# Mutating a nanobody against a bacterial 8-oxo-dGTP diphosphatase

The starting design is a nanobody that meets this bacterial enzyme mainly through CDR3, which lies against target R25, K41, Y75, Y77 and the helix residues A119 and A120. CDR1 reaches the target loop from Y77 to L80, and all three CDRs meet I30 on another target loop.

Target sequence: MKKQTPVKVVAAVIEKDGKVLIAKRRQGDILAGKWEFPGGKIDSGETAEEALKRELHEELDIETEVQDFICSSRYDYEHLSVELLAYRVLHISGDITPHVHDEVRWVLLDDLCAYDFPAANEEIVRRLSSCLDV

Starting nanobody: DVQLVESGGGVVQPGGSLRLSCVASGYSISYVINGWYRQAPGKEREKVAHIDTDGTTDYADSAKGRFTISRDESKNTVYLQMNSLRPEDTAAYYCRAVLDEVGLDYWGQGTLVTVSS

Predicted starting complex, target first:
Amino acid sequence: MKKQTPVKVVAAVIEKDGKVLIAKRRQGDILAGKWEFPGGKIDSGETAEEALKRELHEELDIETEVQDFICSSRYDYEHLSVELLAYRVLHISGDITPHVHDEVRWVLLDDLCAYDFPAANEEIVRRLSSCLDV
Amino acid sequence: DVQLVESGGGVVQPGGSLRLSCVASGYSISYVINGWYRQAPGKEREKVAHIDTDGTTDYADSAKGRFTISRDESKNTVYLQMNSLRPEDTAAYYCRAVLDEVGLDYWGQGTLVTVSS
């Protein structure tokens, strides 16, 4: 049978002074208490870069510049496939203001293992730090 | 394409019952967490009920004992049975599918429930 075209989702790794920005999902959500790298779905007609800039502006009120690709993960849900694409992102301007998250936090790379992430985000953590591997 | 379509809303008197349906397409409800939320005018959207992939259910305090979430995998449909309805249950009701491993969700467009006396 023909394989499904993945729905693409982008995630931003914003670095500052050896830390990365993570965001806590809103209380009352099914994933309440889990953390994530900010991002969202790529809309029809958008590039990954355009989607990241849009999502970060909407969710955090910041202007950003997309840098290097880090990794991707793919998950299958019968008739639907999702691919999460992670990029390094530079914070250009704006005060980080969470509109859809309960909290944002700057976390040292080596401390990321202390946080509970969805499985796709754990691959990002693995690429940024060895704390999950050893 | 992923789509969630709610139906079954309407106007009902206090003490009445309604059954909401959420028909999903583009994915199987068996692989995701399914939920119902509601939003009353001037209020924030709030959880009503969830059903996990293993069938475990969870209800908001306001819904316990009156509402039942269920699913029919053969019709790819999630239900909310609402009994003993009260005026405070008046809201737009939305179904939600959560793809836990990727932290992604999908929402329906909503169906209006009005409980008036």

Numbering is sequential along each chain, not Kabat or IMGT. All structures and outcomes here are computed from models of the interface, not measured.

## Trial 1: L99G

Binder L99, in CDR3, rests against target Y77. Swapping it for glycine is expected to reduce affinity, so the starting design remains the running best. The model no longer places the nanobody reliably. Glycine probably both removes a hydrophobic contact and loosens the loop.

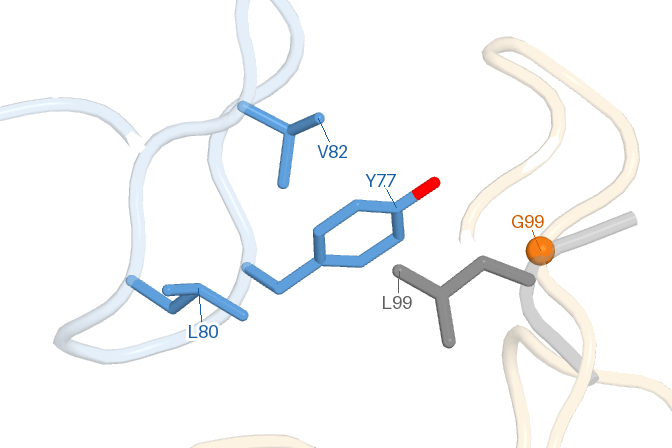
L99G near target Y77, L80 and V82, with the old side chain gray, the new one orange and target residues blue. Here and below, any dashes link polar atoms that lie close in one sampled model; the description keeps to bonds found in a majority of the models.

## Trial 2: E101L

Binder E101 touches target Y75 and A119, hydrogen-bonds to Y77, and pairs backbone to backbone with A119 and A120. Leucine leaves predicted binding about the same and is not adopted. It preserves the pairing, lies against Y75, Y77 and A119, and hydrogen-bonds to Y77 through its backbone. The negative charge therefore seems dispensable.

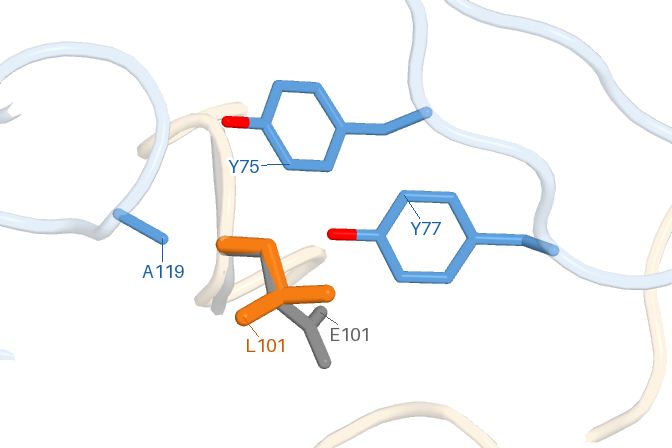
E101L beside target Y75, Y77 and A119.

## Trial 3: G26V, I33L, D100N, L104P

In CDR1, binder G26 grazes target H79 and L80, while I33 contacts I30. In CDR3, D100 brushes target L31, K34 and P118, and L104 sits against V9 and K41. Together the mutations are predicted to diminish binding and are dropped. No dependable binding arrangement emerges. Proline could distort CDR3, but its effect cannot be separated from the rest.

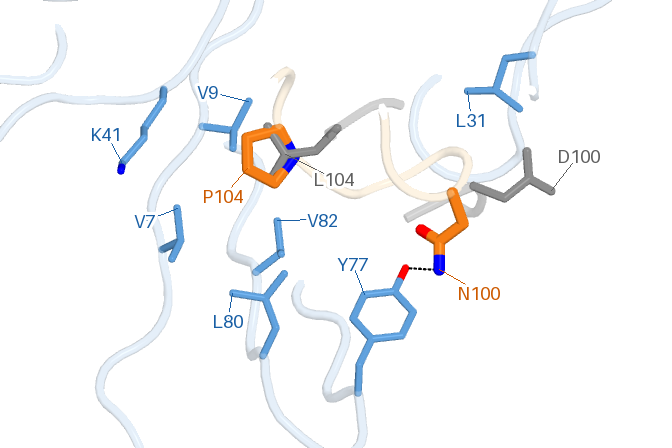
D100N and L104P among target V7, V9, L31, K41, Y77, L80 and V82.

## Trial 4: N34D, G103S

Binder N34 has no consistent target contact, and the backbone of G103 hydrogen-bonds to target R25. This pair is expected to enhance affinity and becomes the running best.

D34 makes no consistent contact either, S103 only skims target R25, L31, E36 and P118, and binder V98 loses target I30. These contacts do not explain the gain, though serine might steady the loop.

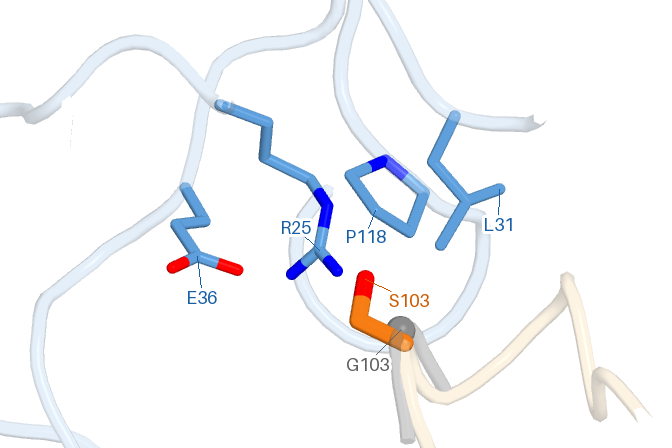
G103S near target R25, L31, E36 and P118.

## Trial 5: Y31D, L99F

Binder Y31 lies against target Y77 and E78, and L99 also touches Y77. The two mutations are predicted to boost binding, and both carry forward.

D31 keeps Y77, while F99 spans Y77 and L80, a hydrophobic patch that plausibly suits an aromatic ring. Binder Y37, V98 and L104 gain contacts with target D29, I30 and V7 respectively, though binder D100 loses a salt bridge to target K34. Neither mutation can take sole credit.

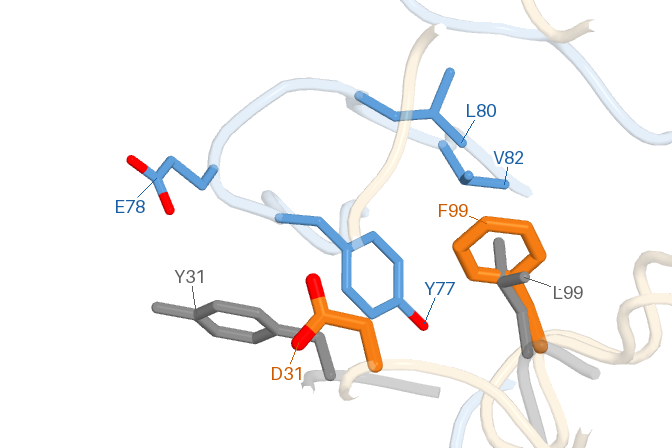
Y31D and L99F with target Y77, E78, L80 and V82.

## Trial 6: F99Y, V102A, L104Y, Y106F

In CDR3, F99 contacts target Y77 and L80, V102 contacts Y75 and V82, L104 covers V7, V9, K41 and V82, and Y106 meets K41. The combination is expected to reduce affinity, leaving the running best unchanged.

Y99 keeps the same partners, A102 adds Y77 and Y104 adds L80, but F106 only grazes K41. Binder D105 gains a salt bridge to K41, while binder V2 loses L80 and D31 loses Y77. The reshaped loop may fit less well despite its new contacts.

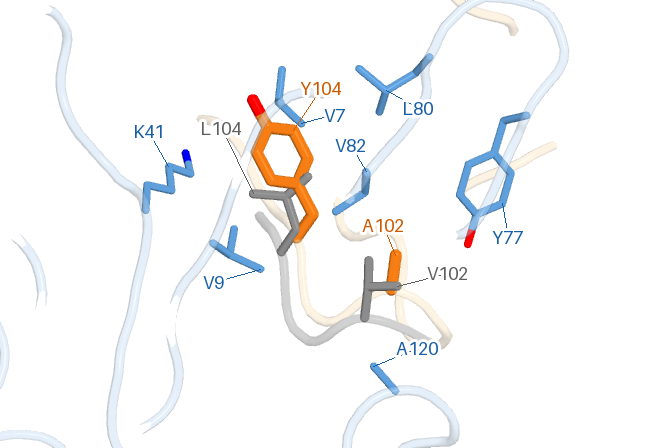
L104Y and V102A among target V7, V9, K41, Y77, L80, V82 and A120.

## Trial 7: I33A, D52Y, T53R, D100E

Binder I33 touches target I30 and D100 touches target L31, while D52 and T53 in CDR2 have no lasting contact. The set is predicted to boost binding and becomes the running best.

A33 retains I30, Y52 and E100 now reach it too, and R53 has no regular partner. Binder H50 gains target D29 and E101 settles against Y77, while binder Y37 loses D29 and I30. Enclosing the hydrophobic I30 more fully is a plausible benefit of the group.

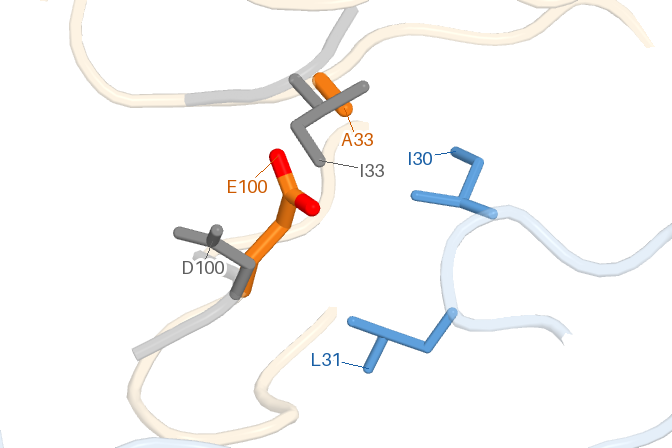
D100E and I33A beside target I30 and L31.

## Trial 8: E101V

Binder E101 now lies against target Y75, Y77 and A119, with its hydrogen bond to Y77 and its backbone pairing intact. With valine, affinity is expected to drop, so glutamate stays.

V101 retains only Y75 and the backbone bond to A120, and binder D31 loses a hydrogen bond to the backbone of target E78. Since leucine was tolerated earlier, the likely problem is valine's shorter reach or its branching next to the backbone.

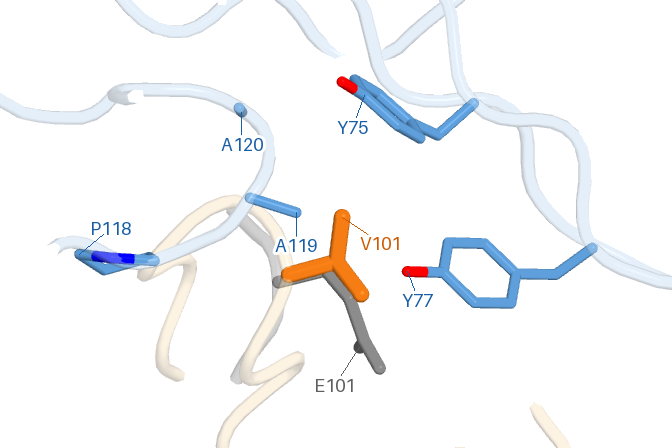
E101V near target Y75, Y77, P118, A119 and A120.

## Trial 9: D31S, H50E

Binder D31 touches target Y77 and hydrogen-bonds to the backbone of E78, despite their like charges. Binder H50 sits against target D29 and I30. Mutating both is predicted to diminish binding, and neither change is kept.

S31 retains Y77 but loses the hydrogen bond, and E50 retains only I30. Placing a carboxylate near the acidic D29 may cost more than easing the repulsion at E78 returns.

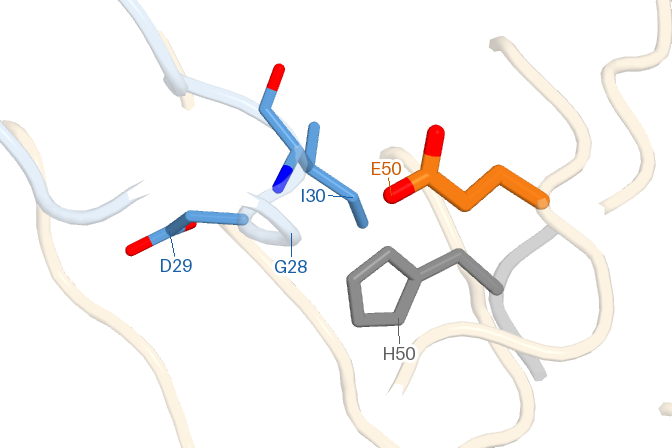
H50E beside target G28, D29 and I30.

## Trial 10: Y27I, S28F, Y52W, D105L

Binder Y27 brushes target H79, S28 brushes E78 and H79, Y52 contacts I30, and D105 grazes K41. These mutations are expected to reduce affinity sharply and are discarded.

I27 skims H79 and L80, F28 leans on E78, W52 keeps I30, and L105 just reaches target R25. Binder R96 gains I30 and V2 loses L80. Hydrophobic groups may be poorly suited to these charged neighbours, but the contacts do not account for so large a loss.

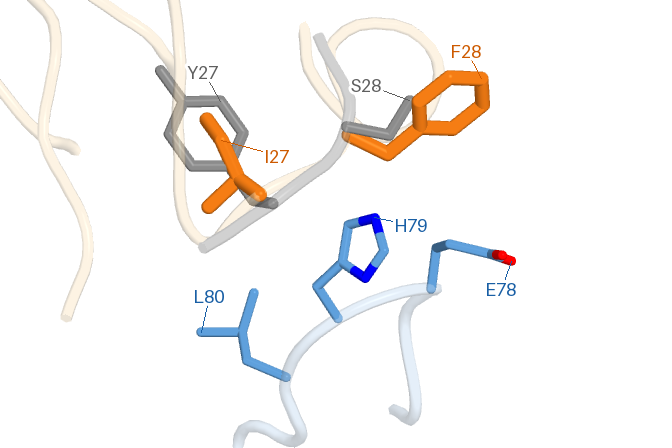
S28F and Y27I near target E78, H79 and L80.

## Trial 11: Y27S, D31F, S103F, L104W

Binder Y27 grazes target H79, and D31 holds Y77 and the E78 backbone. S103 lightly contacts target R25, L31, E36 and P118, and L104 covers V7, V9, K41 and V82. Binding is predicted to diminish greatly, so the running best stands. The modelled complex becomes too uncertain to read contacts from. Adjacent bulky rings at 103 and 104 may overcrowd the site, although the CDR1 mutations could contribute.

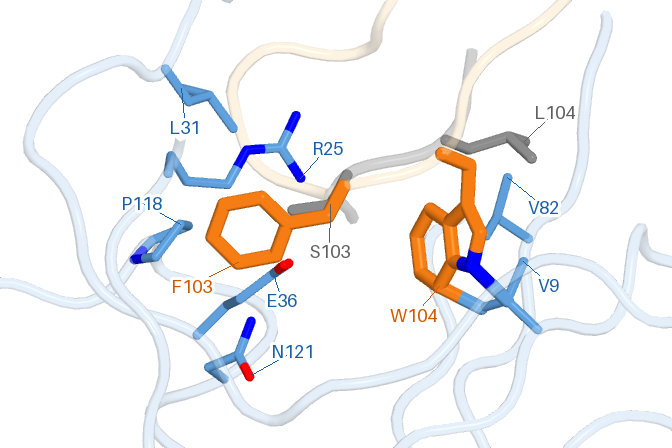
L104W and S103F among target V9, R25, L31, E36, V82, P118 and N121.

## Trial 12: R96V

Binder R96 forms a salt bridge with target D29 but also sits close to the positive target R25. Valine is expected to enhance affinity and enters the running best.

V96 merely brushes target I30. Framework residues Y37 and K47 now meet target G28, with Y37 hydrogen-bonding to its backbone, while binder E100 loses I30 and L104 loses V7. Relieving the repulsion and letting the target loop settle against the framework apparently outweigh the lost salt bridge.

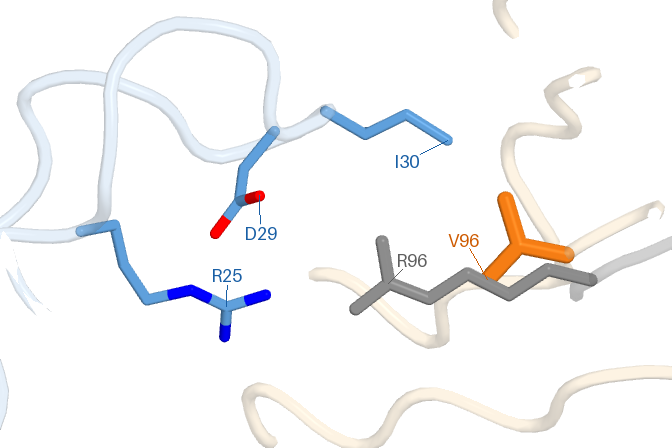
R96V near target R25, D29 and I30.

## Trial 13: S103K

In the running best, binder S103 hydrogen-bonds to target R25 and E36 and rests against P118. Lysine is predicted to diminish binding steeply, so serine stays.

K103 gains a salt bridge with E36 but brings positive charge close to R25. Binder D105 loses its salt bridge to R25, E101 its backbone bond to A119, and Y37 its packing against G28. A long cation probably disrupts a polar spot that a small hydroxyl fits.

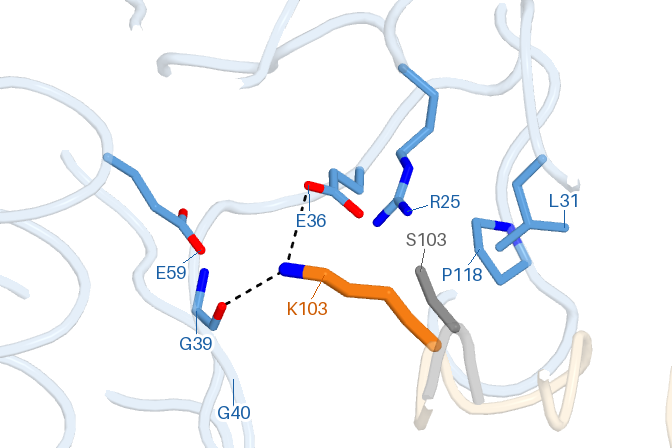
S103K among target R25, L31, E36, G39, G40, E59 and P118.

## Trial 14: E100K, L104I

Binder E100 touches target L31, and L104 contacts V9, K41 and V82. The pair is expected to reduce affinity substantially and is not retained.

Both new residues keep those partners. Binder D105 gains a backbone hydrogen bond to K41, and binder K47 loses target G28. Charge reversal or isoleucine's different branching could be responsible, but the contacts leave the loss largely unexplained.

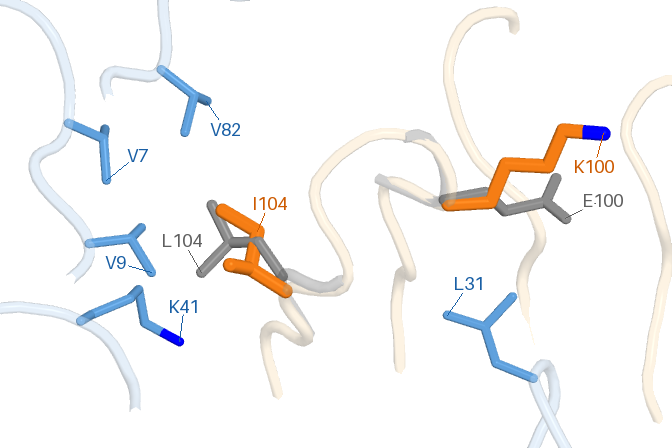
L104I and E100K with target V7, V9, L31, K41 and V82.

## Trial 15: D34Y, E100Y

Binder D34 grazes target I30, and E100 lies against target L31. Introducing both tyrosines is predicted to diminish binding markedly, so they are dropped.

Y34 still only grazes I30, while Y100 contacts I30 and L31. Nothing in these contacts explains the decline, although added bulk or the loss of negative charge might.

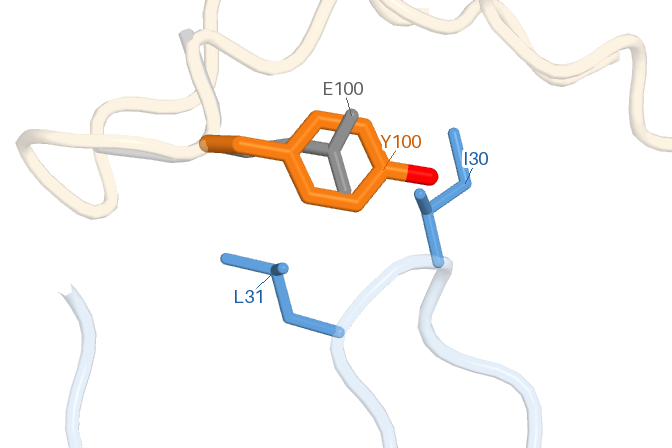
E100Y beside target I30 and L31.

## What this target wants from a binder

The overall best is the design from trial 12, carrying Y31D, I33A, N34D, D52Y, T53R, R96V, L99F, D100E and G103S. Its interface is confidently modelled, and it is expected to enhance affinity greatly over the start.

Final nanobody: DVQLVESGGGVVQPGGSLRLSCVASGYSISDVADGWYRQAPGKEREKVAHIYRDGTTDYADSAKGRFTISRDESKNTVYLQMNSLRPEDTAAYYCVAVFEEVSLDYWGQGTLVTVSS

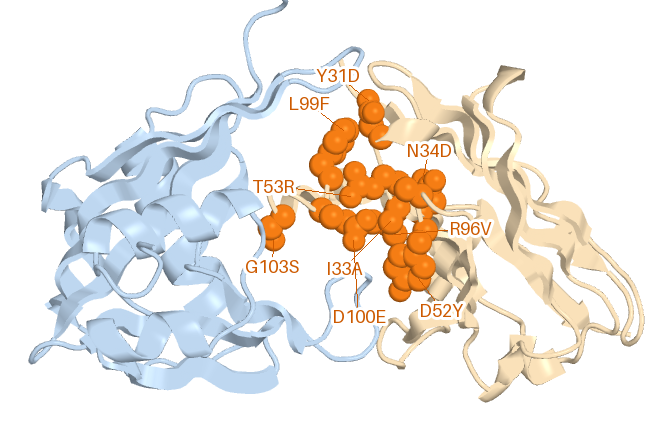
The final complex, with the target pale blue, the binder pale orange and side chains that differ from the start as orange spheres.

The predictions favor an interface carried by CDR3. Binder 99 suits a hydrophobic side chain, here phenylalanine, against target Y77 and L80. Position 101 wants enough reach for Y75 and Y77 while its backbone pairs with A119 and A120, which glutamate and leucine both allow. Position 103 suits a small polar group between target R25 and E36. Binder V102 and L104 cover target V82, and D105 pairs with R25.

Around the target's G28 to L31 loop, the favored design has a small neutral residue at binder 96, with A33, H50, Y52 and V98 surrounding target I30 and framework Y37 bonding to the loop's backbone.

The predictions argue against glycine at 99, valine at 101, and positive charge at 96 or 103 near target R25, even when it brings a salt bridge. Replacing binder L104 or E100 also looks risky, though those mutations were only tried alongside others.